Interface edits in a minibinder against Protein C10

The target is the vertebrate Protein C10, and the sequence used here may represent one domain of it. The binding site is mostly helical, a hydrophobic surface bordered by charged side chains and a proline-rich loop. The binder is a helical miniprotein of 66 residues.

Target sequence: MASAPAQQPTLTVEQARVVLSEVIQAFSVPENAARMEEARESACNDMGKMLQLVLPVATQIQQEVIKAYGFNNEGEGVLKFARLVKMYETQDPEIAAMSVKLKSLLLPPLSTPPIGSGIPTS

Starting binder: PSAREIIEMVYRAMRRLAGRVDDERLVMIFKYLIYYVAESLGEAEREVREFDRIVARLRREKRNHQ

All structures and changes in binding described here are computed predictions, with nothing measured at the bench.

At the start, the binder's second helix supplies most of the interface. Its I29, Y32, L33, Y35 and Y36 lie across a surface that includes target L51, L55, V78, L79, L106 and L107, while binder K31, E39 and, from the third helix, E45 form salt bridges. Each variant is made from and compared with the reference, the best design so far. Edits are always in the binder, and target residues are labelled as such.

1. R25->M + E39->Y ranks far lower than the starting design. In the reference, R25 only grazes target Q60, whereas E39 forms salt bridges with target K86 and K103. Both edits remove a charge from the second helix, and losing the lysine pairings is a plausible cost. The variant has no reliable docked structure, however, and the two effects cannot be separated.

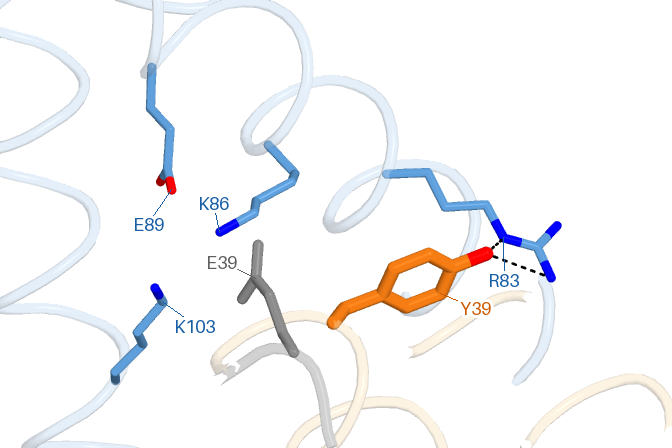
E39->Y near target R83, K86, E89 and K103, with the old side chain gray, the new one orange and target residues blue. These views use one predicted model apiece and draw its polar contacts as dashes; the text counts only contacts that most of the models share.

2. Y35->S + E45->D is predicted to impair binding severely. Y35 normally rests against target L79, A82 and R83, and E45 pairs with that same arginine. Serine offers little of the ring's surface, and aspartate keeps the charge on a shorter arm. The hold around target R83 may therefore loosen twice over, though the complex is too uncertain to confirm this.

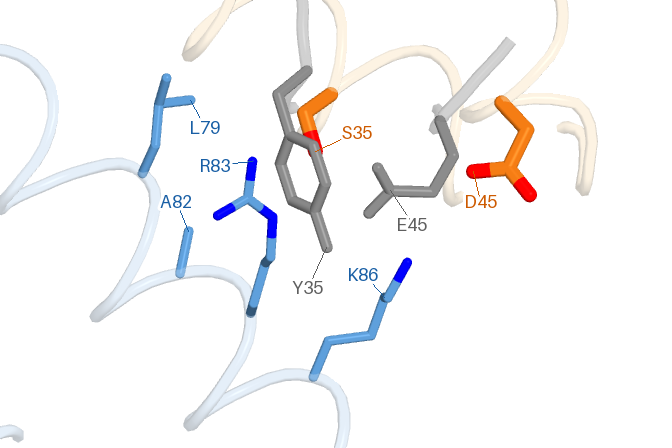
Y35->S and E45->D beside target L79, A82, R83 and K86.

3. L33->V + Y36->F leaves predicted affinity essentially unchanged, and the reference stays. Valine keeps the leucine's contacts with target L51 and L55 but no longer reaches target L107. F36 picks up that residue while retaining target A82, K103 and L106. The tyrosine hydroxyl seems dispensable in this setting, although one edit could be compensating for the other.

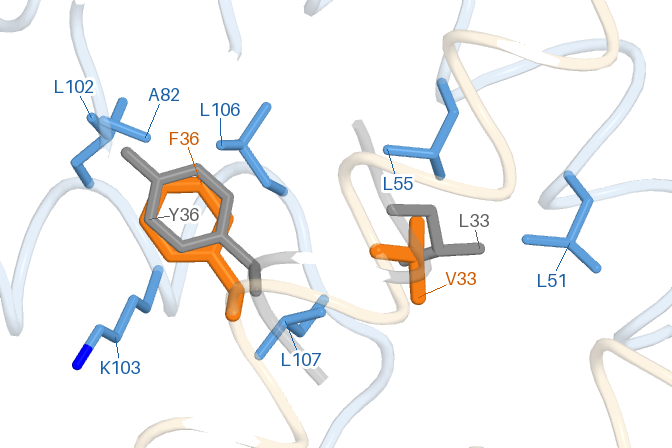
Y36->F and L33->V among target L51, L55, A82, K103, L106 and L107.

4. For F30->P + K31->G, the predicted effect is strongly negative. F30 makes only glancing contact with target L51 in the reference, and K31 pairs with target E76. The variant cannot be placed with confidence. Beyond removing the salt bridge, these edits put two poor helix formers side by side, which probably disrupts the main binding helix.

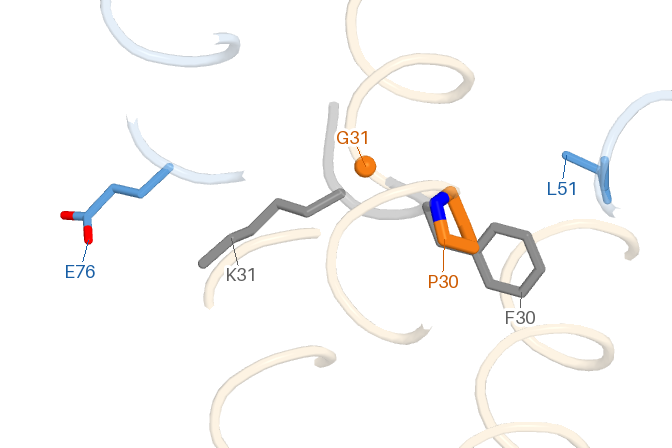
K31->G and F30->P with target L51 and E76.

5. With K31->R + L33->A + E39->Y, predicted affinity decreases. R31 preserves the salt bridge to target E76 and adds contact with target L79. A33 touches target L55 but gives up target L51 and L107. Y39 lies against target K86 and K103, trading the salt bridges for a hydrogen bond to target E89. The new contacts apparently do not repay the lost packing and charge pairing.

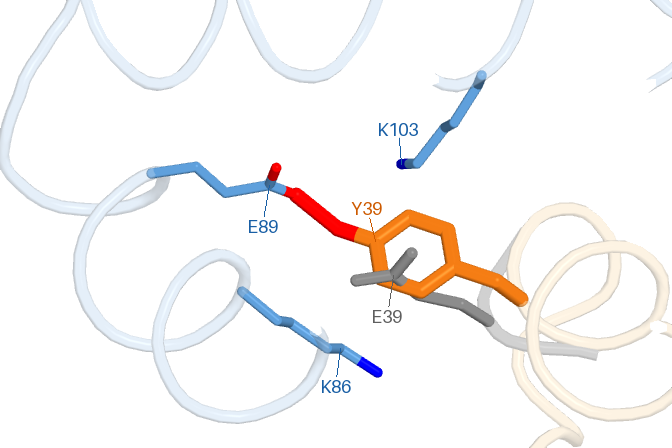
E39->Y beside target K86, E89 and K103.

6. E39->Y + E45->Q ranks much lower and gives no dependable binding geometry. Together the edits neutralize the two glutamates facing target R83, K86 and K103. Tyrosine and glutamine can form hydrogen bonds but not salt bridges, so the result suggests that this basic patch prefers an acidic partner, without showing which glutamate matters more.

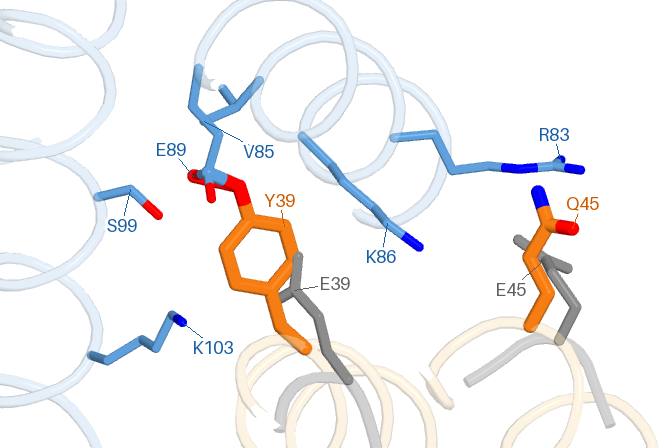
E39->Y and E45->Q near target R83, K86, E89 and K103.

7. K31->L + Y32->Q + E39->K is predicted to impair binding greatly. The edits remove the pairing with target E76, take away the ring that lies on target T59, Q62, V78 and L106, and put a positive charge opposite target K86 and K103. Any of these could hurt, and the variant's placement is too doubtful to choose among them.

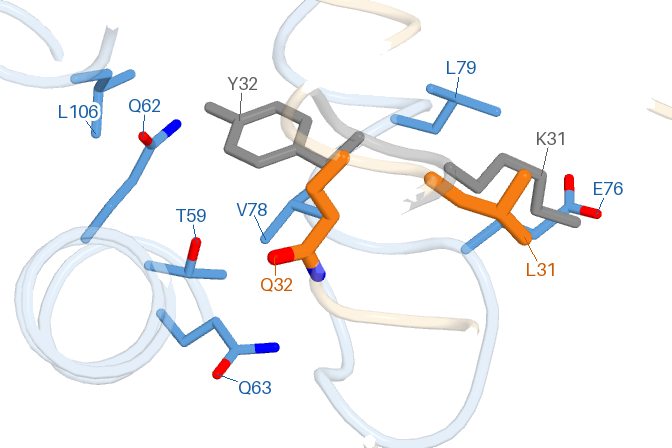
Y32->Q and K31->L, with the variant laid onto the earlier design's pose, near target T59, Q62, E76, V78, L79 and L106.

8. Y35->R alone sharply decreases predicted affinity. The tyrosine covers target L79, A82 and R83, and with arginine in its place no convincing complex emerges. A flexible cation is probably a poor substitute for the flat ring, and it may also be repelled by target R83. Here the loss belongs to position 35 itself.

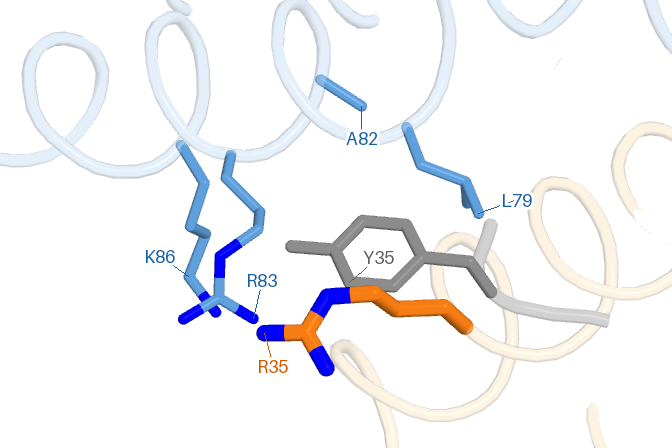
Y35->R beside target L79, A82, R83 and K86.

9. L33->F is predicted to improve binding and becomes the reference. Phenylalanine keeps the contacts with target L51, L55 and L107 and extends to target M50 and P108. The larger ring appears to fill hydrophobic space that leucine leaves open. Elsewhere, binder L17 gains contact with target Q52, while Y32 loses its packing against target T59 and Q62.

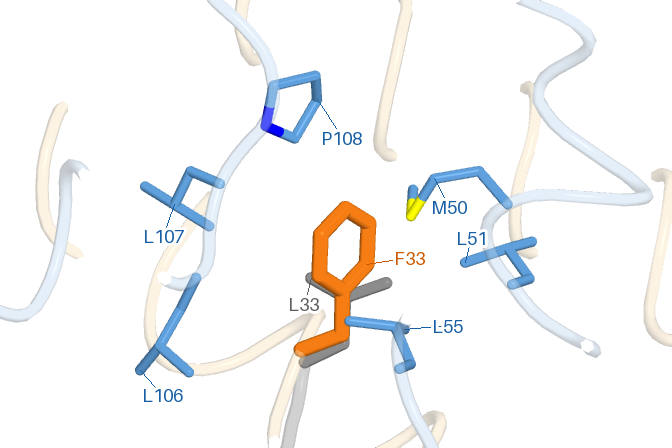
L33->F among target M50, L51, L55, L106, L107 and P108.

10. L41->F ranks about level with the reference and is not kept. Neither side chain at this position in the second helix makes a lasting contact with the target, which fits the neutral result. Some contacts shift elsewhere, around binder M28 and K31, with no evident net effect.

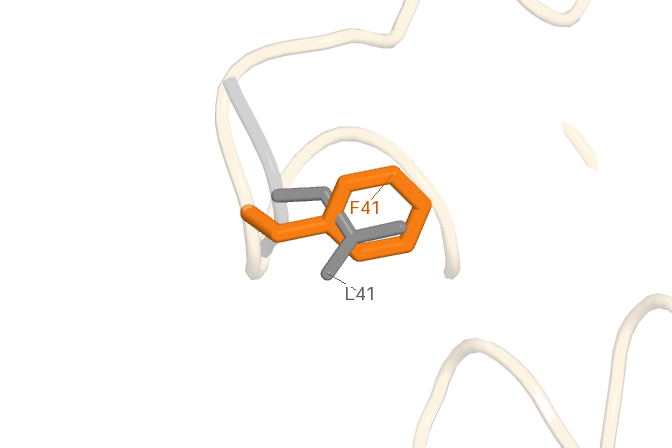
L41->F, with no target residue near enough to draw.

11. The predicted effect of I6->L + I29->T + L41->F is strongly positive, and all three edits enter the reference. In the first helix, L6 keeps contact with target L110 and exchanges target M47 for target P108, favoring the loop. The smaller, more polar T29 stays on target L55 and P56 but loses target T59. F41 still has no stable target partner. Binder Y32 also regains packing against target Q62, but these modest changes do not readily explain so large a gain.

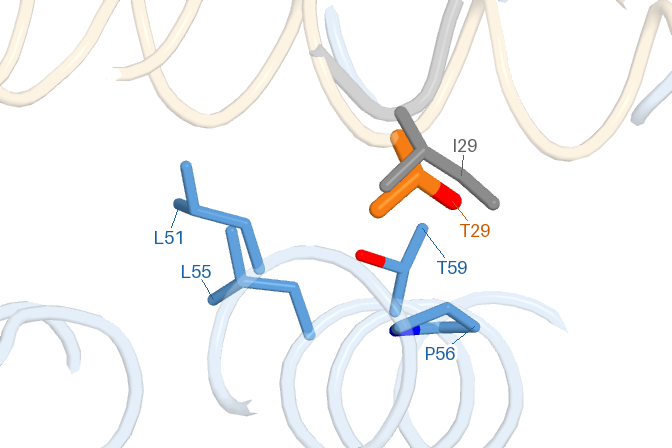
I29->T near target L51, L55, P56 and T59.

12. L6->I, a return to the starting residue, ranks lower, so leucine stays. L6 sits against target P108 and L110, whereas isoleucine now only brushes them. Because the two are isomers, the difference is probably one of shape, with leucine's more distant branch fitting the loop better. This isolates a contribution from L6 to the preceding gain, while leaving the shares of T29 and F41 unresolved.

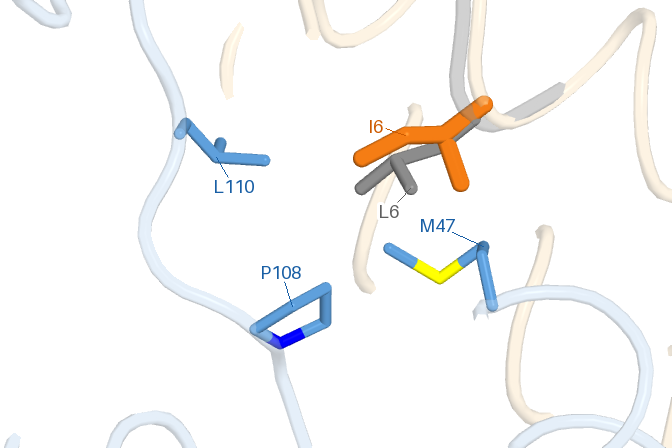
L6->I beside target M47, P108 and L110.

13. With M9->V + Y32->W, predicted affinity increases, and this variant becomes the reference. V9 keeps contact with target M47 and adds target L51. W32 retains target V78 and L106, spreads onto target L55, A58, G75 and L79, and hydrogen bonds to target T59 instead of Q62. The indole's broad face and single donor seem well suited to a hydrophobic surface with a polar edge, though neither edit is tested alone. Binder R25 also gains a salt bridge to target E74 as K31 loses its own to target E76.

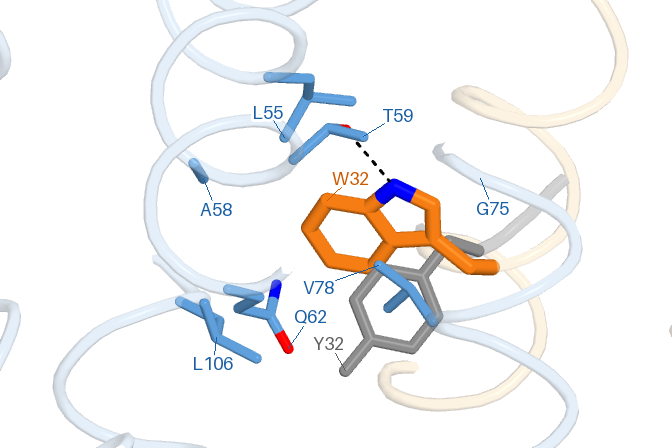
Y32->W among target L55, A58, T59, Q62, G75, V78 and L106.

14. F33->V + S40->F ranks far lower. V33 holds on to target L55 but loses target L51, L107 and P108. F40 makes contact with target K103 and L110, where serine scarcely reaches the latter. Emptying the space around position 33 is a likely cost, given the earlier advantage of phenylalanine. Still, valine is tolerated in place of leucine in variant 3, and the added bulk at position 40 may share responsibility.

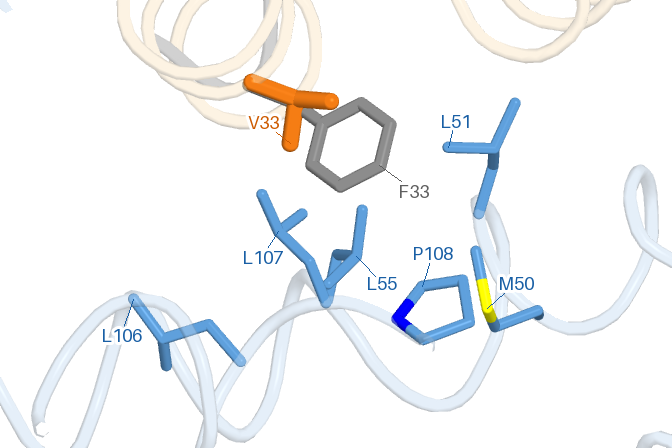
F33->V among target M50, L51, L55, L106, L107 and P108.

15. V10->W + W32->H is predicted to impair binding substantially. H32 keeps the hydrogen bond to target T59 and contact with target V78 and L106, but falls short of target L55, A58, G75 and L79. W10, for all its size, touches only target L51, as valine does. The hydrogen bond may be insufficient without the larger ring, or tryptophan may crowd position 10.

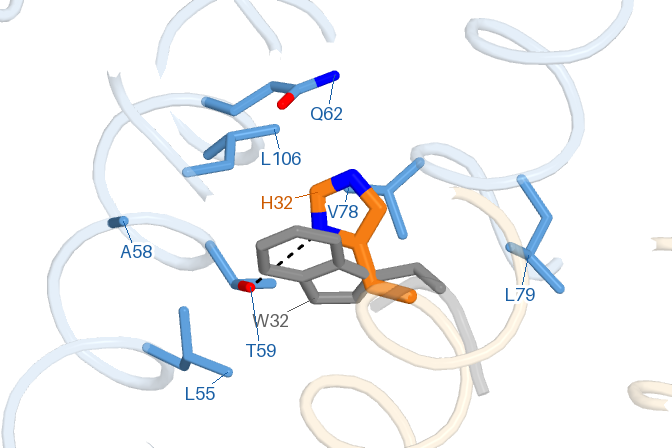
W32->H near target L55, A58, T59, V78, L79 and L106.

16. P1->Y + V9->L + Y36->F brings a large decrease in predicted affinity. Y1 gains contact with target M47 but loses the backbone-to-backbone hydrogen bond with target S111. L9 loses target L51, and F36 loses target L106. Since Y36->F is tolerated in variant 3, the missing hydroxyl is an unconvincing explanation by itself. Several small losses, including the bridge from binder R25 to target E74, may be adding up.

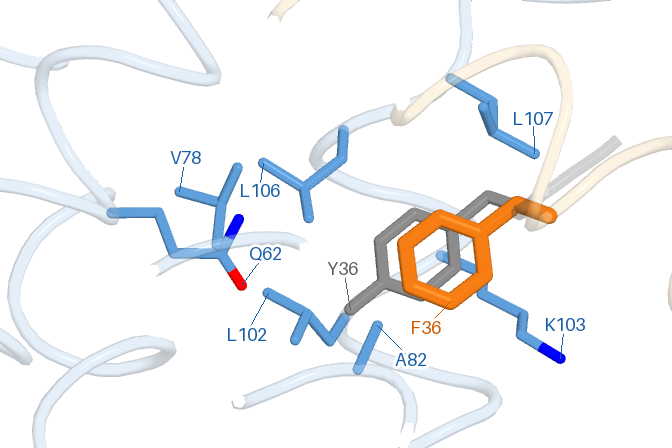
Y36->F near target A82, L102, K103, L106 and L107.

17. For S2->L + L17->R + Y35->E, the predicted effect is heavily negative. Position 2 loses its backbone hydrogen bond with target S111, while R17 adds hydrogen bonds to target Q52 and the backbone of target G48. E35 forms a salt bridge with target R83 but no longer covers target L79. The whole binder shifts, and L6 comes off target P108. New polar contacts seem not to make up for the lost packing, consistent with the other replacements of Y35.

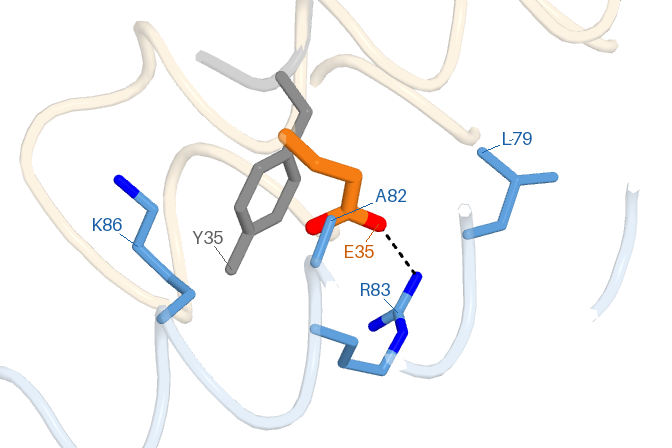
Y35->E beside target L79, A82, R83 and K86.

18. A44->G makes no appreciable difference to predicted binding, and alanine is retained. This position in the third helix has no persistent target contact with either residue. Nearby, binder E39 loses its salt bridge to target K103 and settles against target K86, away from the like charge of target E89, suggesting some freedom at this edge.

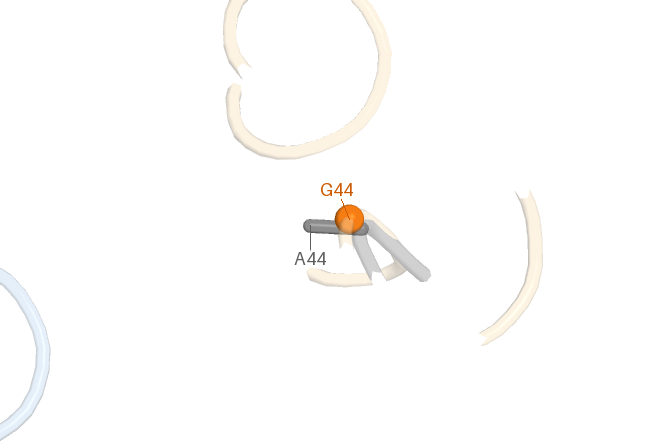
A44->G, with no target residue close enough to show.

The best design overall is variant 13, which ranks far higher than the start and carries I6->L + M9->V + I29->T + Y32->W + L33->F + L41->F.

Final binder: PSARELIEVVYRAMRRLAGRVDDERLVMTFKWFIYYVAESFGEAEREVREFDRIVARLRREKRNHQ

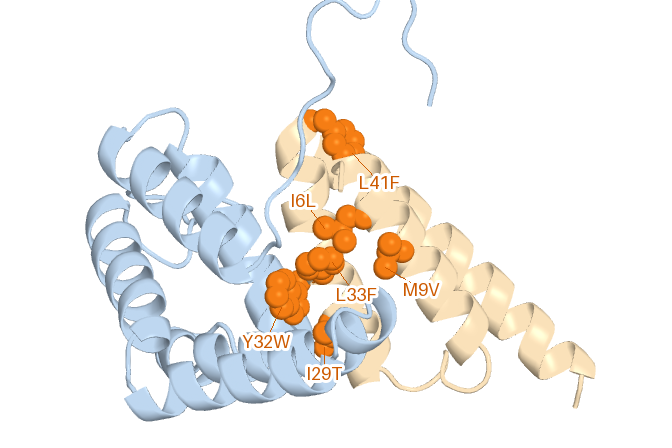
The final complex, with the target pale blue, the binder pale orange and side chains that differ from the start as orange spheres.

Against this target, the predictions favor a continuous second helix with a broad aromatic face. Position 33 prefers phenylalanine, reaching from target L51 and L55 to L107 and P108. Tryptophan at 32 belongs to the best combination, offering wide hydrophobic coverage and a hydrogen bond to target T59. Tyrosine at 35 covers target L79, A82 and R83, and an aromatic ring at 36 meets target K103 and L106. In the first helix, leucine is preferred to isoleucine at 6, against the target loop, while the best design has compact valines at 9 and 10 and an N-terminal backbone that hydrogen bonds to target S111.

Around this core, the predictions favor keeping glutamates at 39 and 45 opposite the target's basic patch, although that evidence comes from combined edits. They argue against small side chains at 32 and 33, small or charged replacements at 35, and helix-breaking residues at 30 and 31. Positions 41 and 44 make little difference when edited alone, and extra polar contacts are not expected to help if they come at the expense of aromatic packing.